# Substitutions at a nanobody interface with ribosomal protein bS16

A helical lysine stands out on the target site, offering a positive charge beside a hydrophobic surface rich in isoleucine. The target is small ribosomal subunit protein bS16 from Gammaproteobacteria, and the binder is a 123-residue nanobody (VHH).

Target sequence: MLKIRLSRLGRKKRPFYRVIVTNNLNSRDGKFIEKIGFFDPLKSKKSGIQLNIKRLNHWINFGAKVSKRVSYIIKRNISKDINEK

Starting binder sequence: QVQLVESGGGLVQAGGSLRLSCAASGFTQLVLREGWYRQAPGKEREFVAAIDTVDGSTYYADSVKGRFTISRDNAKNTVYLQMNSLKPEDTAVYYCAVEALGPSSRLSSKYYWGQGTQVTVSS

The two are predicted to dock like this:
């Protein structure tokens, strides 16, 4: 039941998100296991996202499920070093 | 250790069908997409089909649309390519491919490749 999802912060006209690891059974936004990044939708692509990739992969290895929104943000901001192949 | 195990290749007559399978194991990173590429002798490797591992969206090369279908069995961690109405130009080595989040501190992806399975379509 580990999940990696966005947790909304900021004010109504200035949304800002944490990327958090949580136990889906326990909590809404108030309880989470770890903050592993943030996302600012008002900034340009790569400057608006920060992720601790080592911590992300750590939790993936322990069975965490990535939400559709987090997956989308990752894919939109990813650099592909093997694009020519 | 990451392993991609392809199966289902072989020799088939034109108009026939084959189903390729790829079982994935050993990934410790986020898997973004799974799919198939192919390479005919003397040609470059080309995209065939892919499936998004989170939302299930599918993508196909124009040359296979309507004839090939990609699907995934989440319980078995296995991706399938159903190939119908096969043509001689489909003859190639078919590679299972997985795009996963890379291990570096940058937000980048890495491709992992199977060893390939031969598909030969005779006229």

Numbering is sequential along each chain and follows no antibody scheme. All structures and changes in binding are computational predictions, and none has been checked by experiment.

In the starting model, that lysine, target Lys75, forms a salt bridge with Asp52 in the binder's CDR2. CDR1 lies against target Asn57, Ile60 and Val66, while CDR3 covers target Ile53, Leu56 and Ile78. Each candidate is built on and compared with the parent sequence, meaning the best design up to that point.

## T28I/S109K

T28I/S109K is predicted to make the nanobody a looser binder than the parent sequence. In the parent, CDR1 Thr28 rests against target Asn61 and CDR3 Ser109 against target Ile78. The candidate cannot be placed reliably on the target, so its contacts offer no explanation, and neither substitution is kept.

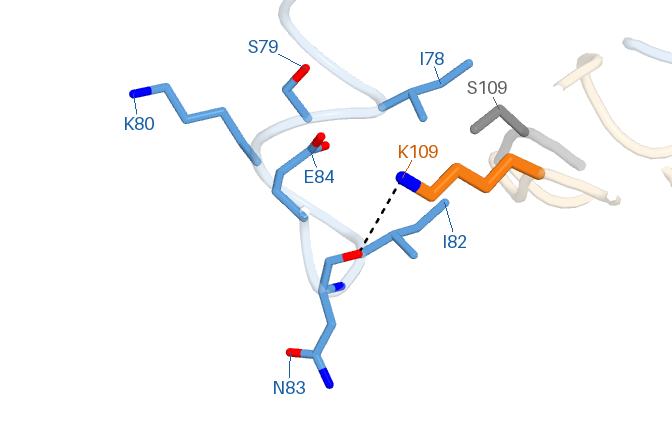
S109K near target Ile78, Ser79 and Lys80, with the old side chain in gray, the new one in orange and target residues in blue. In every panel, a dashed line is a polar contact in that particular model; only those that persist from model to model count as bonds in the text.

## L30I/R33K

According to the structural model, L30I/R33K greatly decreases binding. In the parent's CDR1, Leu30 contacts target Ile60 and Val66 and hydrogen-bonds through its backbone to target Asn57, while Arg33 sits near the like charge of target Lys80. Isoleucine branches closer to the backbone and may fit less well, and lysine keeps the positive charge. No dependable pose is available to assess either effect, and the parent stands.

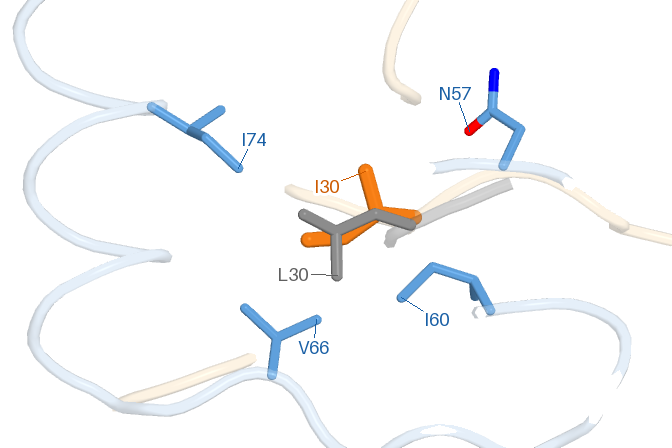
L30I with target Asn57, Ile60, Val66 and Ile74.

## L101I/S108Q

L101I/S108Q in CDR3 gives what is expected to be a better binder than the parent. Binder residue 101 moves from target Ile53 and Leu56 to Ile74. Binder Ser108 only grazes target Ile78, whereas the longer Gln108 lies against target Asp81. Binder Leu107 also picks up target Ile53, and binder Lys110 reaches target Glu84.

The loop appears to settle more fully over the isoleucines, although the gain cannot be assigned to one substitution. Both enter the parent sequence.

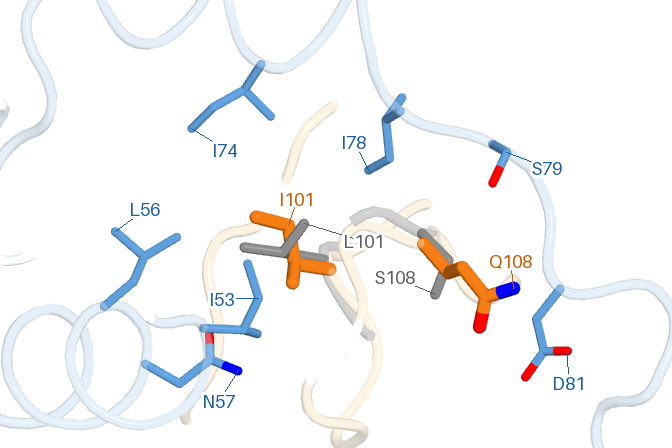
L101I/S108Q with target Ile53, Leu56, Ile74, Ile78 and Asp81.

## G102E/S109T

For G102E/S109T, computed binding shows a loss relative to the parent. Binder Glu102, like the glycine it replaces, only skims target Ile53 and Asn57. Binder Thr109 still meets target Ile78 but lacks the serine's backbone-to-backbone hydrogen bonds with target Ser79 and Asp81. Binder Ile101 and Lys110 also lose target Ile74 and Glu84, respectively, suggesting that added bulk displaces CDR3. The pair is dropped.

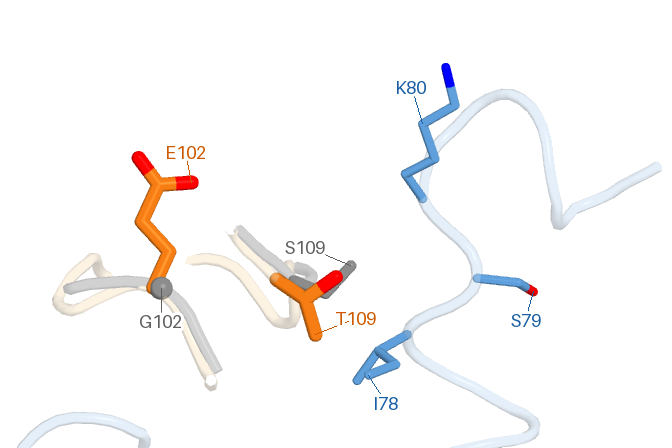
G102E/S109T with target Ile78, Ser79 and Lys80.

## Q29L/V54S

Q29L/V54S is predicted to loosen binding. CDR1 residue 29 touches target Asn57 as either glutamine or leucine. In CDR2, Ser54 trades the valine's packing against target Lys68 and Ser71 for a hydrogen bond to target Lys75. That bond may not repay the lost nonpolar contact, and the parent is retained.

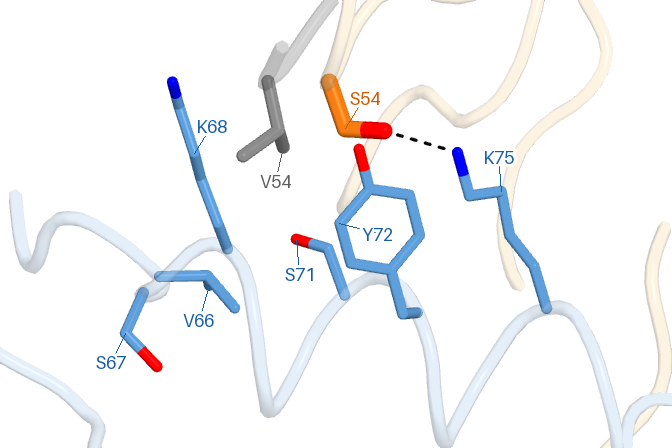
V54S with target Lys68, Ser71 and Lys75.

## R33K/Q108T

In the model, R33K/Q108T leaves binding about the same. Binder Lys33 loses the arginine's marginal contact with target Lys75, and binder residue 108 moves from target Asp81 to Ser79. Target Lys75 gains a salt bridge with binder Asp55 but loses binder Leu32, while target Glu84 exchanges binder Lys110 for Tyr111. These changes plausibly cancel, and the parent keeps Arg33 and Gln108.

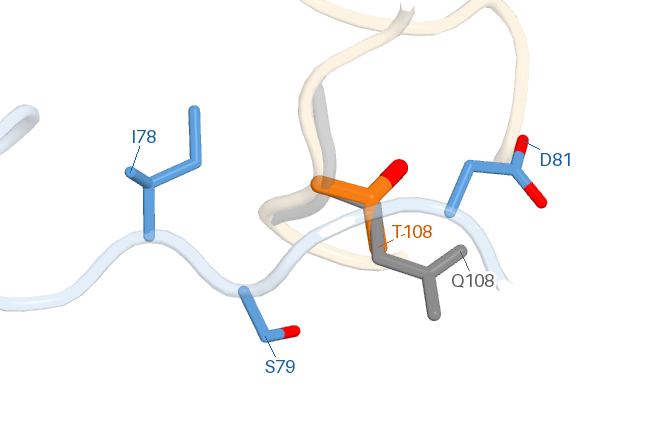
Q108T with target Ile78, Ser79 and Asp81.

## V54N/K110N

With V54N/K110N, the nanobody is expected to be a poorer binder than the parent. Binder Asn54 preserves the contacts with target Lys68 and Ser71, but puts a polar amide where valine is nonpolar. Binder Lys110 lies against target Glu84, whereas the shorter, neutral Asn110 only brushes target Asp81. Either change could be costly, and neither is carried forward.

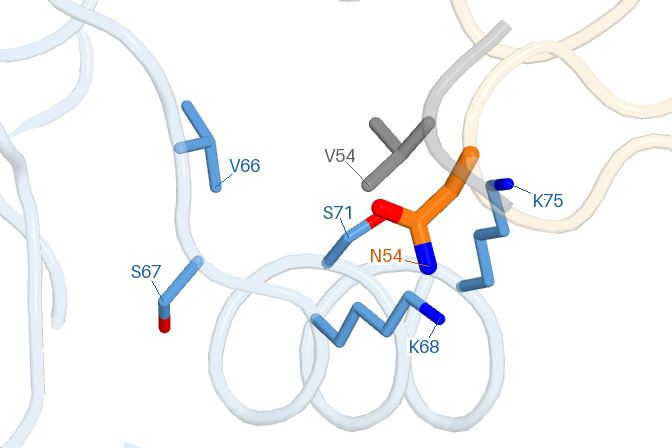
V54N with target Val66, Lys68 and Ser71.

## D52Y/S105N

Computed binding for D52Y/S105N shows a gain over the parent. Binder Tyr52 gives up the aspartate's salt bridge, instead packing against target Lys75 and Ser79 and hydrogen-bonding to Ser79. An aromatic ring suits the aliphatic stem of a lysine, and a hydroxyl suits a nearby serine. In CDR3, where Ser105 scarcely reaches target Ile53, Asn105 hydrogen-bonds to that residue's backbone and contacts target Asn52.

The pose also shifts. Binder Leu30 moves from target Ile60 and Val66 to Leu56 and Asn57, binder Thr28 leaves target Asn61, and binder Asp55 meets target Ser71. The benefit may come from either substitution or from the overall repositioning, and both substitutions join the parent sequence.

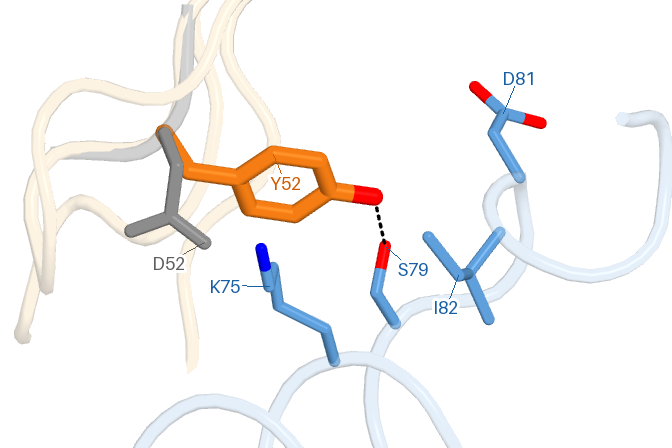
D52Y with target Lys75, Ser79 and Ile82, the old binder superimposed on the new pose.

## Q29L/L107Q

Q29L/L107Q yields a looser predicted binder than the updated parent. Binder Leu107 nestles among target Lys46, Ile49, Ile53 and Ile78, with a backbone hydrogen bond to Lys46. Gln107 instead bonds to the target backbone at Ile49 and Leu51 and touches target Gln50 and Ile53, probably a poor exchange in so hydrophobic a patch.

Binder residue 29 swaps a backbone hydrogen bond to target Asn57 for contact with target Ile53 and Lys54. Binder Tyr52 also loses target Ser79. The parent is unchanged.

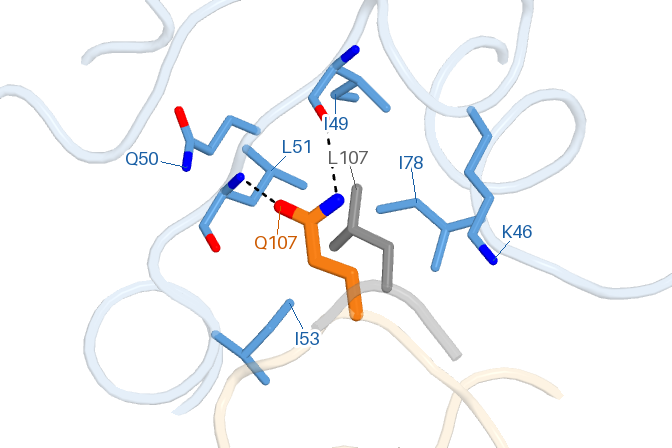
L107Q with target Lys46, Ile49, Leu51, Ile53 and Ile78.

## G102A/L107F

The model indicates that G102A/L107F sharply decreases binding. Binder residue 102 remains at the fringe of target Ile53. Binder Phe107 keeps target Lys46, Ile49 and Ile78 and adds Asn77, but loses Ile53 and the backbone hydrogen bond to Lys46. Binder Asn105 also releases target Asn52 and Ile53. The larger side chains may push CDR3 out of position despite being hydrophobic, and both are discarded.

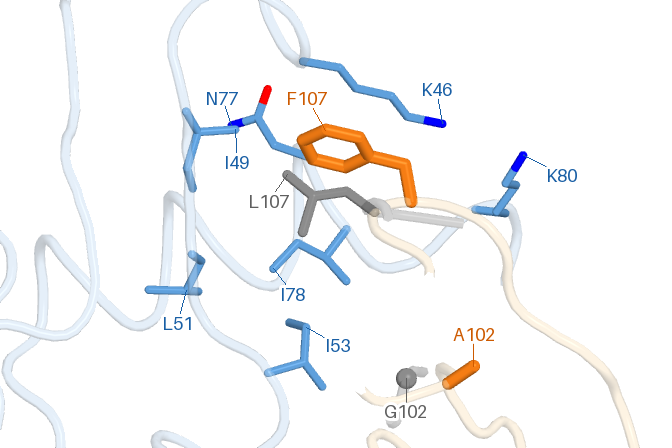
G102A/L107F with target Lys46, Ile49, Ile53, Asn77 and Ile78.

## Y52L/D55Y

Y52L/D55Y in CDR2 is expected to give a far poorer binder. Leucine lacks the hydroxyl that binder Tyr52 offers target Ser79, and tyrosine cannot reproduce the salt bridge between binder Asp55 and target Lys75. Removing both interactions is a plausible cause, but the candidate has no trustworthy pose and is not kept.

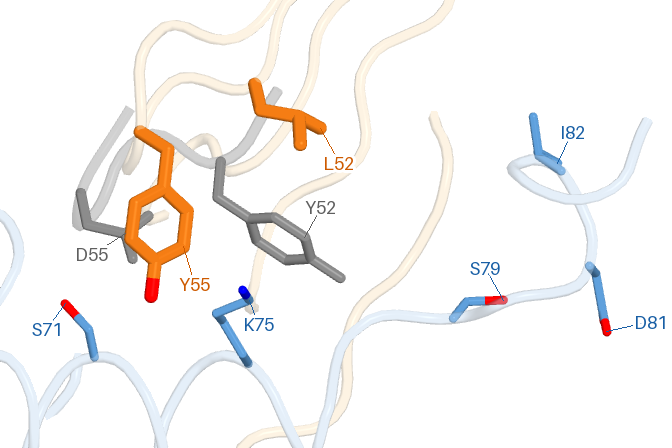
Y52L/D55Y with target Ser71, Lys75 and Ser79.

## D55R/N105S

For D55R/N105S, the computed result is a large loss of binding. Binder Arg55 puts a positive charge where aspartate pairs with target Lys75 and touches target Ser71. Binder Ser105 removes the amide that reaches target Asn52 and the Ile53 backbone. Repulsion and a lost hydrogen bond may both contribute, though the new placement is too uncertain to show this. The parent stands.

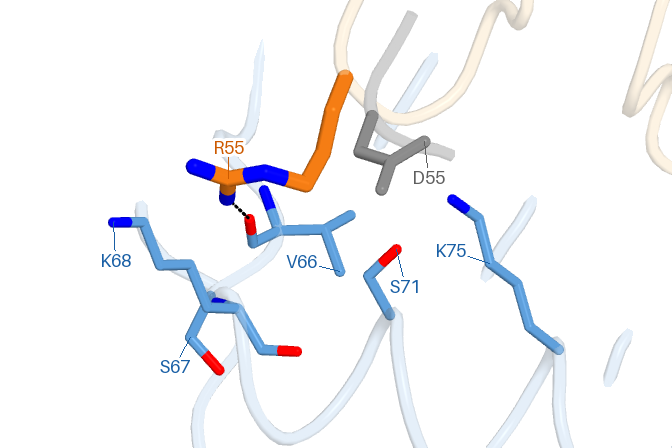
D55R with target Lys68, Ser71 and Lys75.

## V54T/P103G

V54T/P103G is predicted to make binding much looser. In the parent, binder Val54 sits against target Ser71 and Ile74, and CDR3 Pro103 against target Lys54. Threonine replaces a methyl group with a hydroxyl, while glycine frees a backbone that proline restrains. Without a reliable pose, added polarity and loop flexibility remain only possible causes. Neither substitution is retained.

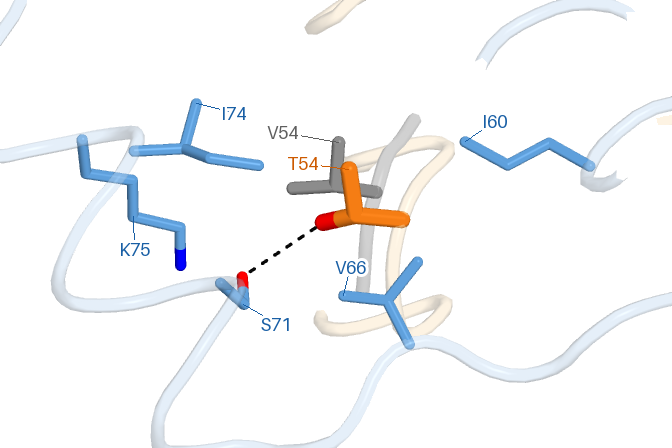
V54T with target Val66, Ser71 and Ile74.

## L107N/Y111H

According to the model, L107N/Y111H strongly decreases binding. The short, polar binder Asn107 makes only glancing contact with target Ile49, Leu51 and Ile78, and binder Asn105 loses its hold on target Asn52 and Ile53. Binder residue 111 moves from target Lys80 to Asp81. An underfilled hydrophobic patch probably contributes, and the candidate is set aside.

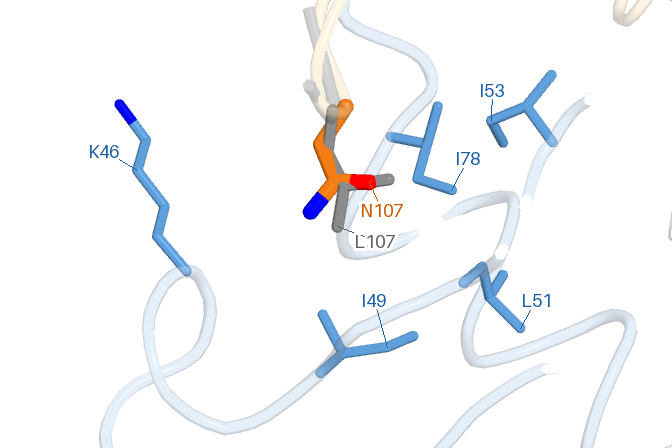
L107N with target Ile49, Leu51, Ile53 and Ile78.

## R33T/Y52F

A nanobody carrying R33T/Y52F is expected to bind more poorly than the parent. Binder residue 33 stays peripheral, near target Ser79. Binder Phe52 lies against target Ile74 and Lys75 but has no hydroxyl to bond with Ser79. New contacts form in CDR1 and CDR2, while binder Pro103 and Asn105 detach from target Asn52, Ile53 and Lys54. The tyrosine hydroxyl may help set the binder's orientation, although this pair does not isolate it. The parent is retained.

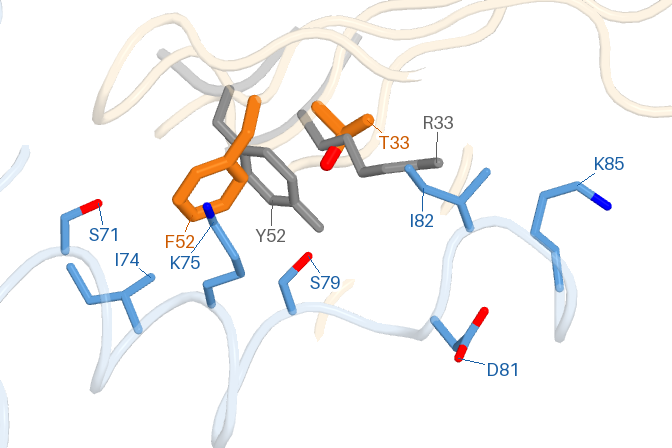
R33T/Y52F with target Ile74, Lys75, Ser79 and Asp81.

## Y52D/V54D

Modelled binding for Y52D/V54D shows a loss relative to the parent. Both binder aspartates form salt bridges with target Lys75, and Asp54 hydrogen-bonds to target Ser71, but the tyrosine's contact with target Ser79 and the valine's with target Ile74 disappear. The pose shifts, returning binder Thr28 to target Asn61 and binder Leu30 to target Ile60. Extra charge pairing apparently fails to replace the lost packing, and the pair is dropped.

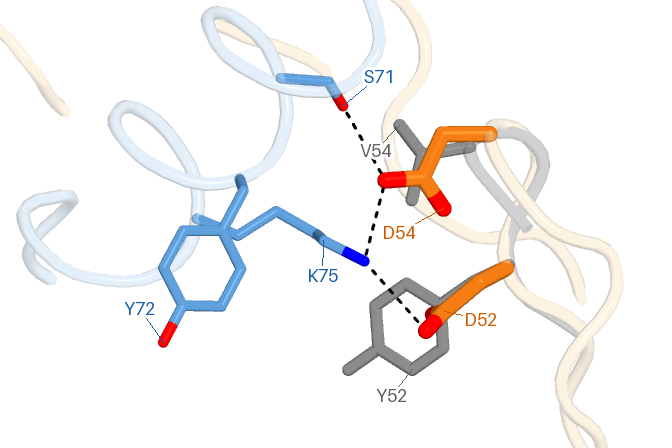
Y52D/V54D with target Ser71, Tyr72 and Lys75, the old binder superimposed on the new pose.

## S109L/Y111W

S109L/Y111W is predicted to produce a far looser binder. Both parent residues engage target Lys80, binder Ser109 through a backbone hydrogen bond and binder Tyr111 through packing. Larger side chains may crowd this end of CDR3, but no dependable pose confirms it. The parent sequence remains in place.

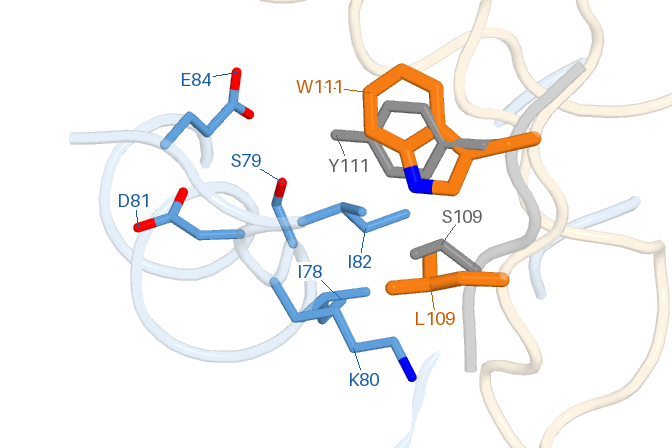
S109L/Y111W with target Ile78, Lys80 and Asp81.

## The D52Y/L101I/S105N/S108Q design

The best design overall combines L101I/S108Q with D52Y/S105N. It is predicted to bind far better than the starting nanobody, and its interface is modelled with moderate confidence.

Final binder sequence: QVQLVESGGGLVQAGGSLRLSCAASGFTQLVLREGWYRQAPGKEREFVAAIYTVDGSTYYADSVKGRFTISRDNAKNTVYLQMNSLKPEDTAVYYCAVEAIGPSNRLQSKYYWGQGTQVTVSS

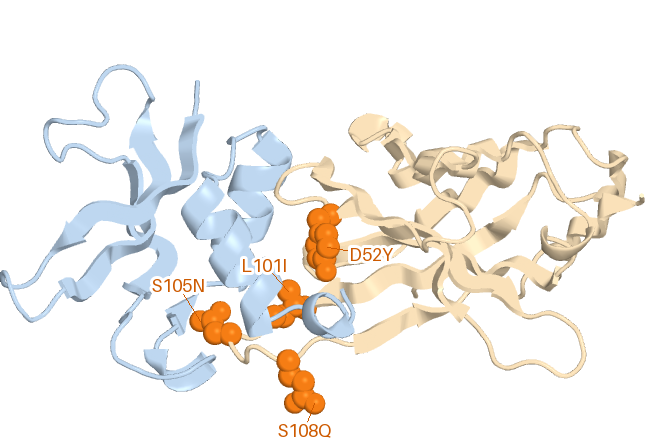
The whole final complex, with the target in pale blue, the binder in pale orange and the side chains that differ from the start as orange spheres.

## What the predictions favor on bS16

Because the substitutions come in pairs, preferences at single positions are inferences. Around target Lys75, the predictions favor a chemically mixed CDR2: Tyr52 to pack along the lysine and hydrogen-bond to target Ser79, acidic Asp55 for the salt bridge, and nonpolar Val54 against target Ser71 and Ile74. Binder Ser57 and Tyr59 add hydrogen bonds to the same lysine, while CDR1 Leu30 covers target Leu56 and Asn57.

In CDR3, they favor aliphatic Leu107 among target Ile49, Ile53 and Ile78, with binder Ile101 against Ile53 and the amide of binder Asn105 bonding to its backbone. Binder Pro103 meets target Lys54, and binder Ser109 and Tyr111 hold target Lys80.

The predictions argue against polar residues at binder position 54, polar or aromatic residues at 107, added bulk at 102 or 109, and removal of either the Tyr52 hydroxyl or the Asp55 charge.